Researcher: This site on the RGS domain of rat Regulator of G-protein signaling 7 mixes charged helices with loops bearing oily and polar groups. A binder has to cover the oily parts while compensating polar groups for the water they lose.

The target is: GMDEALKDPVGREQFLKFLESEFSSENLRFWLAVEDLKKRPIREVPSRVQEIWQEFLAPGAPSAINLDSKSYDKTTQNVKEPGRYTFEDAQEHIYKLMKSDSYPRFIRSSAYQELL

The starting nanobody is: EVQLVESGGGLVKPGGSLRLSCAASGFTVSDNNLFWFRQAPGKEREFVSAIKINGNTYYADSVKGRFTISRDNAKNSLYLQMNSLRAEDTAVYYCVTKGGLGSYYGWYWGQGTLVTVSS

Predicted structure:
């Protein structure tokens, strides 16, 4: 399933290329950036949180993601006191969005079938 | 409440044109990434076109040069101008929002409007 695809570097790359073909790659790029944040040294966390916010969520963000208002509001507050889990709720909602929409189309795509 | 209502579909001969409209309510079109998708009989939904918050437009290779996406902020509407229509363009066309800035976001699909391209 999607969990297995996201754990596999080849699967992730192919899913990312599929999302690029639908011009929705910001969703997976955000998800991956948050996974990376969870692994960073604590001293780097505040700056990385700001980078993720500016790229994906801030007004005028170049890679604005599809996020519900409840998750957006919570994340806006969490950024004021940044931590490894600042984006946990947003990440979960983006995961569910991809799982319910983009991923089903990906597994039926020619790119996915060639990967098998 | 977020709603997307497509209109403008119909029967058209090959080589003809149609303009699809999508009236949006519950959100502002200029604050959201917006998409057209389509689903042909017996096939999966597929990407057609996008207009992003910054105004940049994108198209599937199969429609480039023939289809034009646009939005009208005053009417809070999304459009798809379809020219040089072909039989393979026959599908239900869906207006889709995939989020934006600071407002309520959703992955919302309209009910669709049928386009039939036939002799």
């Amino acid at each position: 399933g999607m969990d297995e695809a996201l754990k596999d570097p080849v699967g992730r790359e192919q899913f990312l290329k599929f999302l690029e073909s639908e011009f929705s790659s910001e969703n997976l790029r955000f998800w991956l950036a948050v996974e990376d944040l969870k692994k960073r040294p604590i001293r780097e966390v505040p700056s990385r949180v700001q980078e993720i916010w500016q790229e994906f969520l801030a007004p005028g963000a170049p890679s604005a993601i599809n996020l519900d208002s409840k998750s957006y509001d919570k994340t806006t507050q969490n950024v004021k006191e940044p931590g490894r889990y600042t984006f946990e709720d947003a990440q979960e909602h983006i995961y569910k969005l991809m799982k319910s929409d983009s991923y089903p189309r990906f597994i039926r795509s020619s790119a996915y079938q060639e990967l098998l | 409440e977020v709603q997307l209502v497509e209109s403008g579909g119909g029967l058209v001969k090959p080589g003809g044109s149609l303009r699809l409209s999508c009236a949006a309510s519950g959100f502002t079109v200029s604050d959201n990434n917006l998409f057209w998708f389509r689903q042909a009989p017996g096939k999966e939904r597929e990407f057609v076109s996008a207009i992003k918050i910054n105004g940049n437009t994108y198209y599937a290779d199969s429609v480039k040069g023939r289809f034009t996406i646009s939005r009208d902020n005053a009417k809070n509407s999304l459009y798809l101008q379809m020219n040089s229509l072909r039989a393979e363009d026959t599908a239900v066309y869906y207006c889709v929002t995939k989020g934006g800035l600071g407002s309520y976001y959703g992955w919302y699909w309209g009910q669709g409007t049928l386009v039939t391209v036939s002799s």

Modeller: All structures and binding outcomes here are computed, not measured. Numbering runs sequentially along each chain, and residues are the nanobody's unless I assign them to the target.

Researcher: Is serine in place of Gly100, in CDR3, deleterious to binding?

Modeller: Yes, it is predicted to be deleterious. Glycine has no stable contact, whereas serine touches target His93 and forms a backbone hydrogen bond with target Asp68. However, Trp107 leaves target Leu97, and Trp109 loses its bond to target Asp101. Those losses may outweigh the local gain.

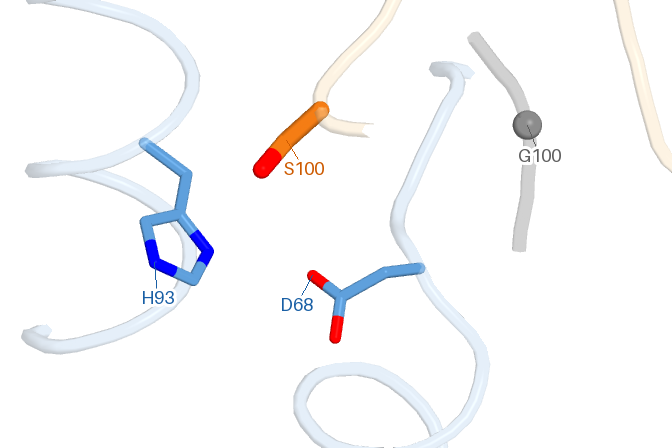
Serine in place of Gly100 near target Asp68 and His93, with old side chains gray, new ones orange and target residues blue. Each close-up shows one of several predicted models, with close polar atoms joined by dashes; some don't hold up in repeat predictions, and the text doesn't count them.

Researcher: Any binding penalty from threonine in place of neighbouring Gly99?

Modeller: Yes, a large predicted penalty. Glycine's backbone hydrogen-bonds to target Asn66, and the threonine design has no reliable pose. A branched side chain may lack room or restrict the backbone.

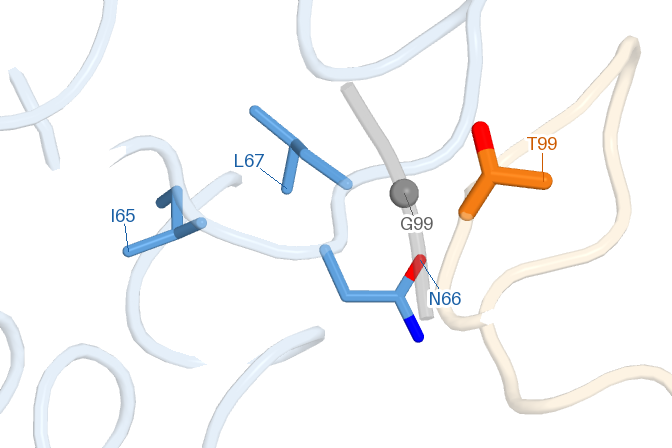
Threonine in place of Gly99, overlaid on the earlier pose beside target Ile65, Asn66 and Leu67.

Researcher: Should I prioritize alanine in place of Lys52, in CDR2?

Modeller: No, predicted binding falls sharply. Lysine lies against target Phe23, hydrogen-bonds to its backbone and forms a salt bridge with target Glu26. Alanine lacks both reach and charge, which probably explains why no dependable pose emerges.

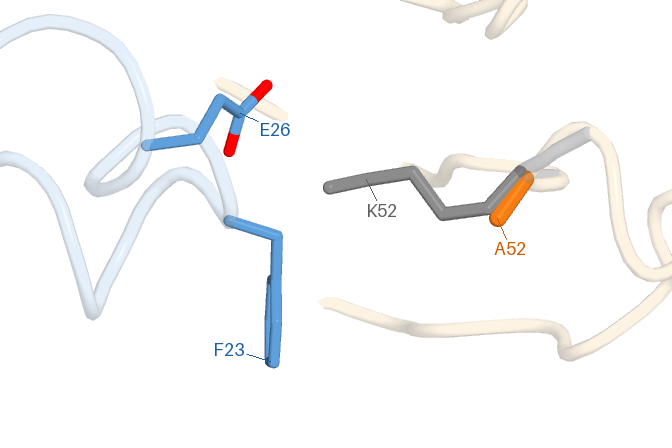
Alanine in place of Lys52, overlaid on the earlier pose beside target Phe23 and Glu26.

Researcher: Would phenylalanine in place of Gly102, with valine in place of Tyr104, improve the working design?

Modeller: No, a predicted setback. Neither original CDR3 residue holds a steady contact and the new pose is uncertain, so contacts don't explain it.

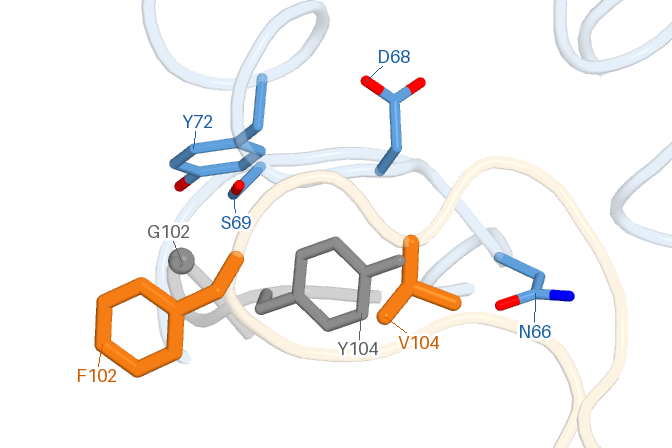
Phenylalanine and valine in place of Gly102 and Tyr104, overlaid near target Asn66, Asp68, Ser69 and Tyr72.

Researcher: Is isoleucine in place of Asn33, in CDR1, deleterious?

Modeller: Yes, severely, in the prediction. Asparagine hydrogen-bonds to the backbone of target Ala64. Isoleucine's hydrocarbon side chain cannot, which may be why this design has no convincing placement.

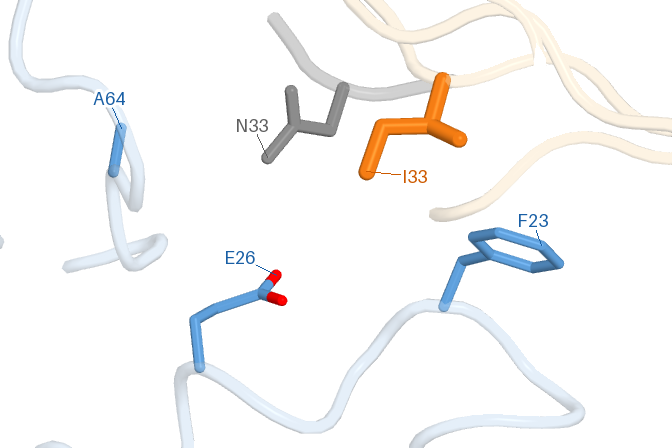
Isoleucine in place of Asn33 near target Phe23, Glu26 and Ala64.

Researcher: Any penalty from aspartate in place of Phe35, with asparagine in place of Tyr105?

Modeller: None; it's a predicted bonus, and this becomes the working design. Phe35 in CDR1 only grazes target Glu22, Phe23 and Ser24, as Tyr105 in CDR3 does target Asp68. Neither replacement makes a lasting contact, and Trp109 loses its bond to target Asp101, so the contacts leave the gain unexplained.

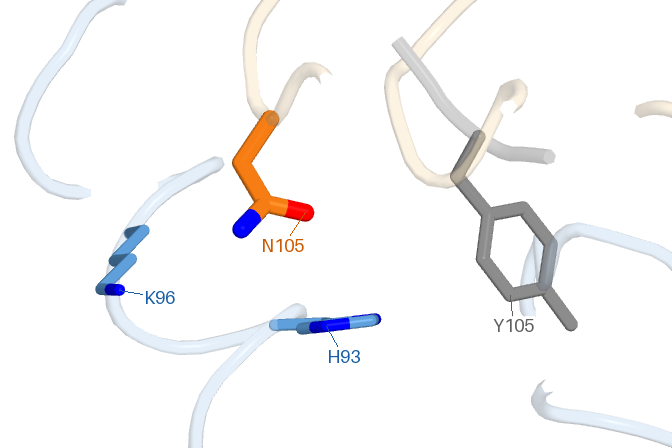
Asparagine in place of Tyr105 near target His93 and Lys96.

Researcher: Should I prioritize leucine in place of Tyr58, with lysine in place of Gly106?

Modeller: No, modelled binding drops steeply. Tyr58 in CDR2 rests on target Phe23, while Gly106 in CDR3 brushes target Leu97 and Ser100. The new pose is unreliable, and either lost aromatic packing or lysine's bulk could be responsible.

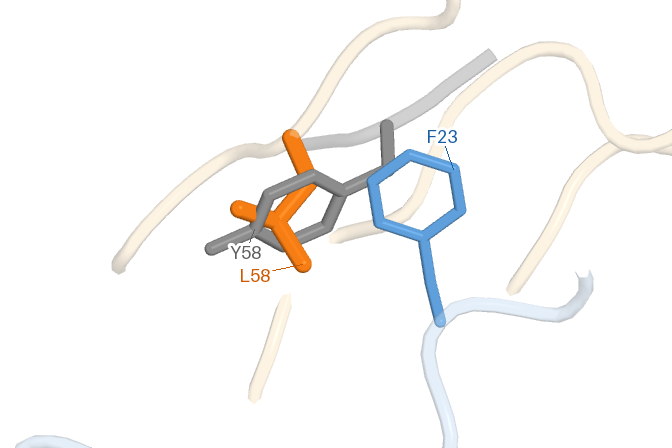
Leucine in place of Tyr58 beside target Phe23.

Researcher: Would switching to isoleucine in place of Tyr58, alone, improve things?

Modeller: No, a major predicted setback. Tyrosine's contact with target Phe23 gives way to an uncertain pose. Isoleucine is hydrophobic too, so I infer that the flat ring matters.

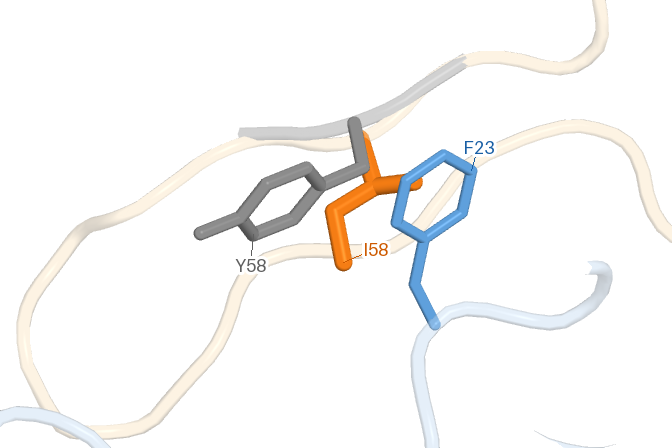
Isoleucine in place of Tyr58, overlaid on the earlier pose beside target Phe23.

Researcher: Is tryptophan in place of Asn54, with leucine in place of Tyr58, deleterious?

Modeller: Yes, it is computed to be strongly deleterious. Asn54 in CDR2 skims target Ala61 and Pro62, and this design cannot be placed with confidence. It again removes the ring from beside target Phe23, so tryptophan's share is unclear.

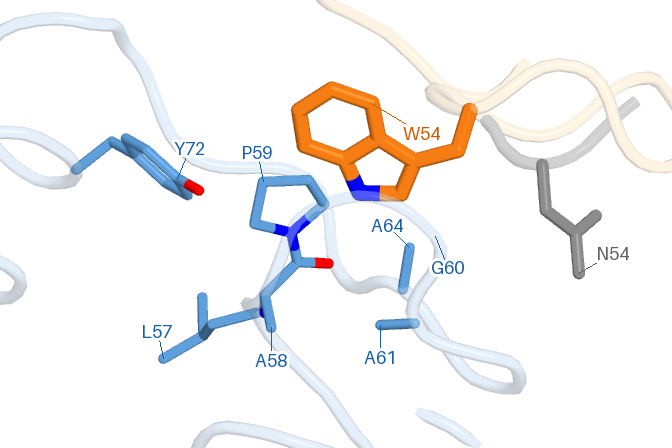
Tryptophan in place of Asn54 near target Pro59, Gly60, Ala61 and Ala64.

Researcher: Any penalty from arginine in place of Lys52, with aspartate in place of Gly100?

Modeller: Yes, a heavy predicted penalty, with no trustworthy pose. Arginine keeps the charge but may fit poorly between target Phe23 and Glu26. Gly100 lightly touches target Leu67 and Asp68, and the latter could repel aspartate. The effects aren't separable.

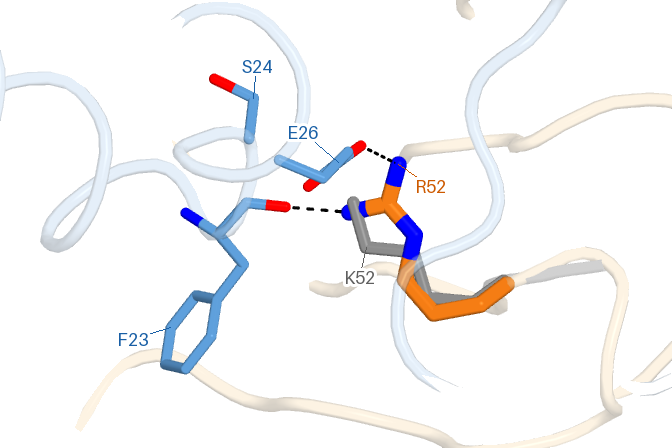
Arginine in place of Lys52 near target Phe23, Ser24 and Glu26.

Researcher: Should I prioritize phenylalanine in place of Asn54?

Modeller: No, expected binding falls. Where asparagine only skims the loop, phenylalanine presses against target Pro59, Gly60, Ala61 and Ala64. The added contact doesn't explain the loss.

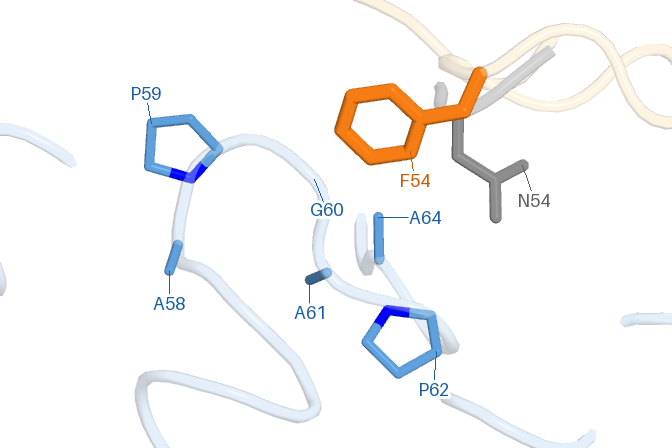
Phenylalanine in place of Asn54 near target Ala58 through Pro62 and Ala64.

Researcher: Would glycine in place of Lys98, in CDR3, improve the working design?

Modeller: Yes, a predicted improvement, and it carries forward. The backbone bond to target Asn66 survives. Lysine's packing against target Leu97 goes, as does Glu44's against target Arg108, but Trp107 gains a hydrogen bond to the backbone of target Leu97. Removing a long, charged side chain may let the loop settle.

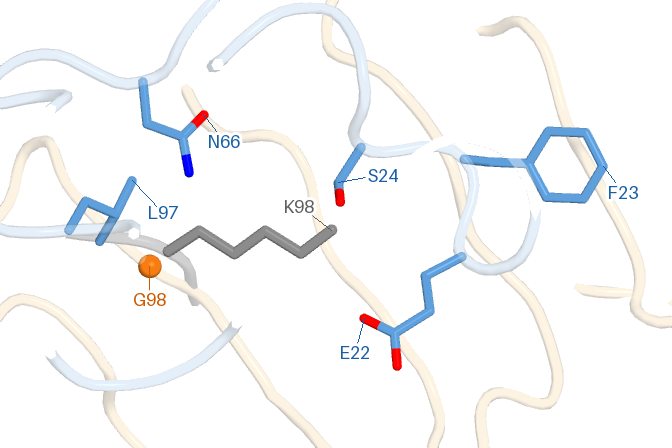
Glycine in place of Lys98 near target Glu22, Phe23, Ser24, Asn66 and Leu97.

Researcher: Is aspartate in place of Asn33 deleterious?

Modeller: Yes, predicted binding is far worse. Asn33 now hydrogen-bonds to target Glu26, Asn66 and the Ala64 backbone, while aspartate yields no clear pose. It is similar in shape but negative and, like isoleucine, has no side-chain donor. That suggests the amide matters.

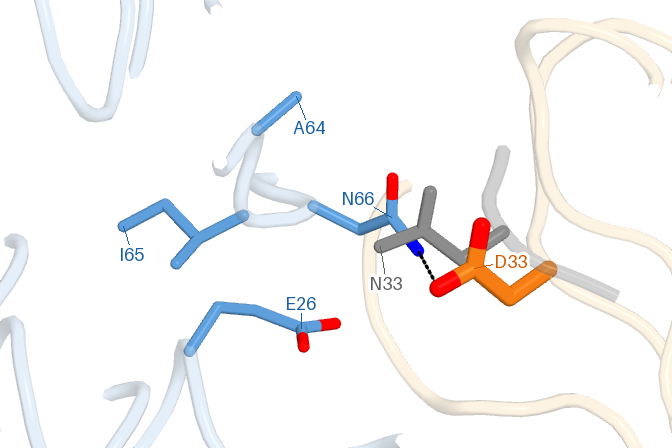
Aspartate in place of Asn33 near target Glu26, Ala64, Ile65 and Asn66.

Researcher: Any penalty from glutamate in place of Gly98, with arginine in place of Trp107?

Modeller: Yes, a modelled penalty. Glu98 loses the bond to target Asn66 and approaches negative target Glu26. Arg107 forms a salt bridge with target Asp101, but gives up target Leu97 and nears positive target Arg105. These costs may outweigh the gains, which include Asn32 bonding to target Asn66 and Glu44 repacking against target Arg108.

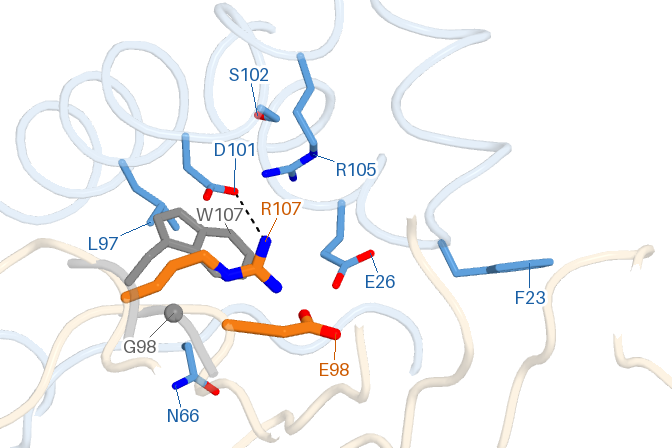
Glutamate and arginine in place of Gly98 and Trp107 near target Glu26, Asn66, Leu97, Asp101 and Arg105.

Researcher: Should I prioritize tyrosine in place of Asp31, with leucine in place of Tyr58?

Modeller: No, computed binding falls a long way. Position 31 in CDR1 has no steady contact either way, and leucine still meets target Phe23. The contacts don't explain the drop, though every design lacking Tyr58 fares much worse.

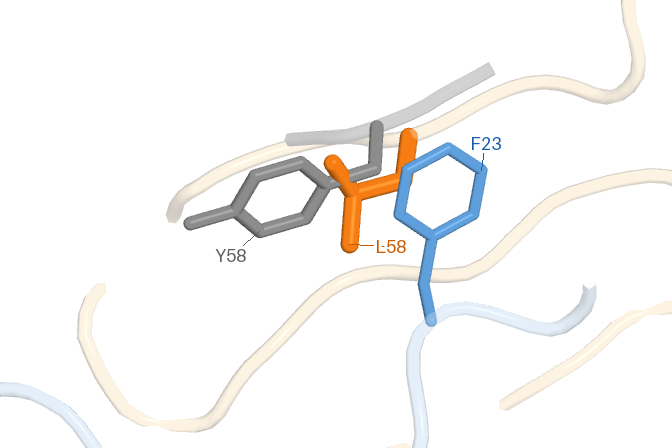
Leucine in place of Tyr58 beside target Phe23.

Researcher: Would methionine in place of Ile53, in CDR2, be an improvement?

Modeller: No, it's predicted to be a lateral change, so isoleucine stays. Both rest against target Ala64, and methionine also reaches target Asn66. Either hydrophobic shape seems adequate.

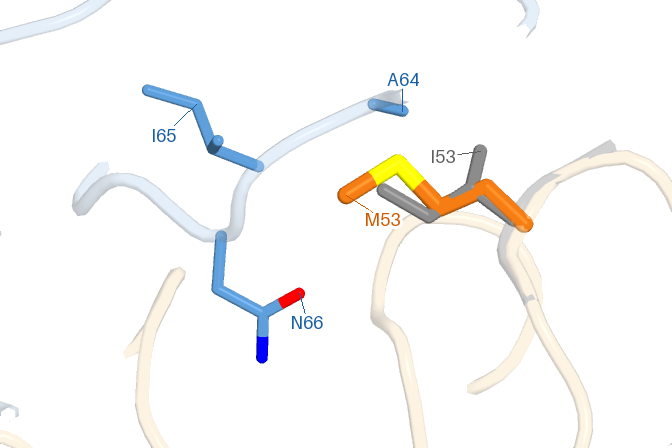
Methionine in place of Ile53 near target Ala64, Ile65 and Asn66.

Researcher: Is restoring tyrosine in place of Asn105 deleterious?

Modeller: No, it is neutral in the prediction, and asparagine stays. Unlike asparagine here, tyrosine packs against and hydrogen-bonds to target His93, and Glu44 regains its packing with target Arg108. The tie hints that Asp35 supplies the earlier paired gain, although position 98 now differs.

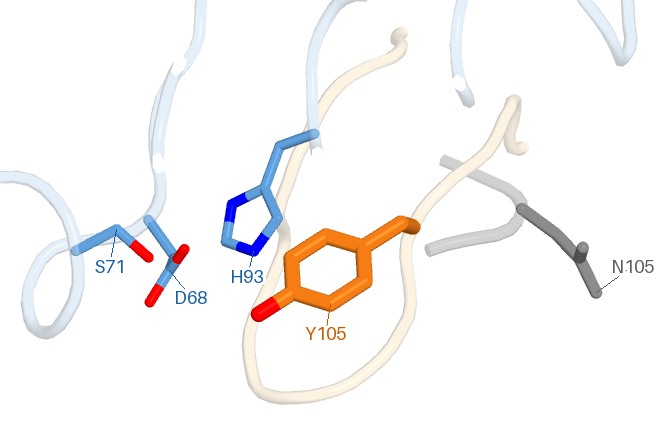
Tyrosine in place of Asn105 near target Asp68, Ser71 and His93.

Researcher: Any penalty from tyrosine in place of Asn32, with leucine in place of Gly100?

Modeller: None; it's a predicted bonus, and both are kept. Tyr32 in CDR1 lies against target Asn66, as asparagine does. Leucine trades glycine's current backbone bond to target His93 for packing against target Asp68. The larger side chains may fit more snugly, but neither earns the credit alone.

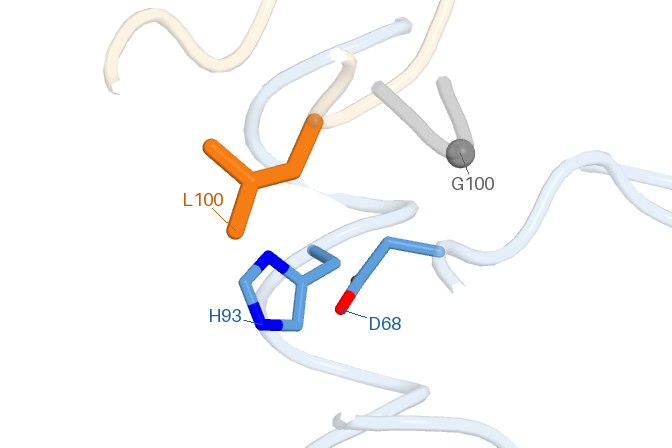
Leucine in place of Gly100 near target Asp68 and His93.

Researcher: Which design is best overall?

Modeller: That one, carrying Tyr32, Asp35, Gly98, Leu100 and Asn105. It is predicted to bind far better than the start, with a confidently modelled interface.

Its sequence is: EVQLVESGGGLVKPGGSLRLSCAASGFTVSDYNLDWFRQAPGKEREFVSAIKINGNTYYADSVKGRFTISRDNAKNSLYLQMNSLRAEDTAVYYCVTGGLLGSYNGWYWGQGTLVTVSS

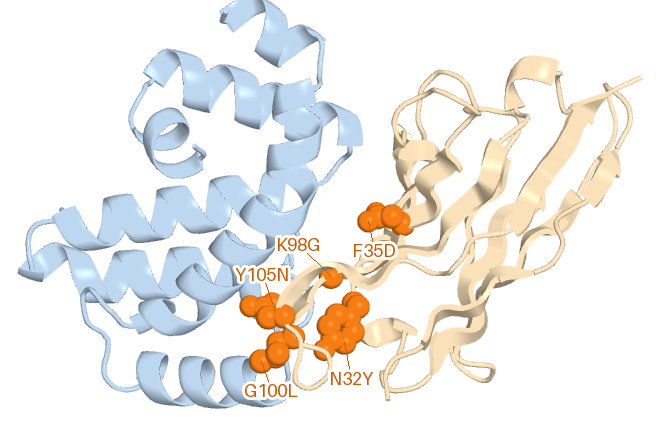
The final complex, with the target pale blue, the binder pale orange and side chains differing from the start as orange spheres.

Researcher: What does this target want from a binder?

Modeller: The predictions favor an aromatic Tyr58 against target Phe23, a positive Lys52 reaching target Glu26, and an amide at Asn33 linking target Glu26 and Ala64. They favor glycines at 98 and 99 near target Asn66, Trp107 over target Leu97 and Asp101, and isoleucine or methionine at 53. Framework Phe37, Phe47 and Glu44 cover target Glu22, Phe23, Arg105 and Arg108, though no mutation tests them. Tyr32 with Leu100, and Asp35 with Asn105, are favored as pairs.

They disfavor removing the hydrogen-bond donors at 33 and 52, aliphatic residues at 58, large aromatics at 54, threonine at 99, serine at 100 and, more tentatively, like charges beside target Glu26 or Arg105.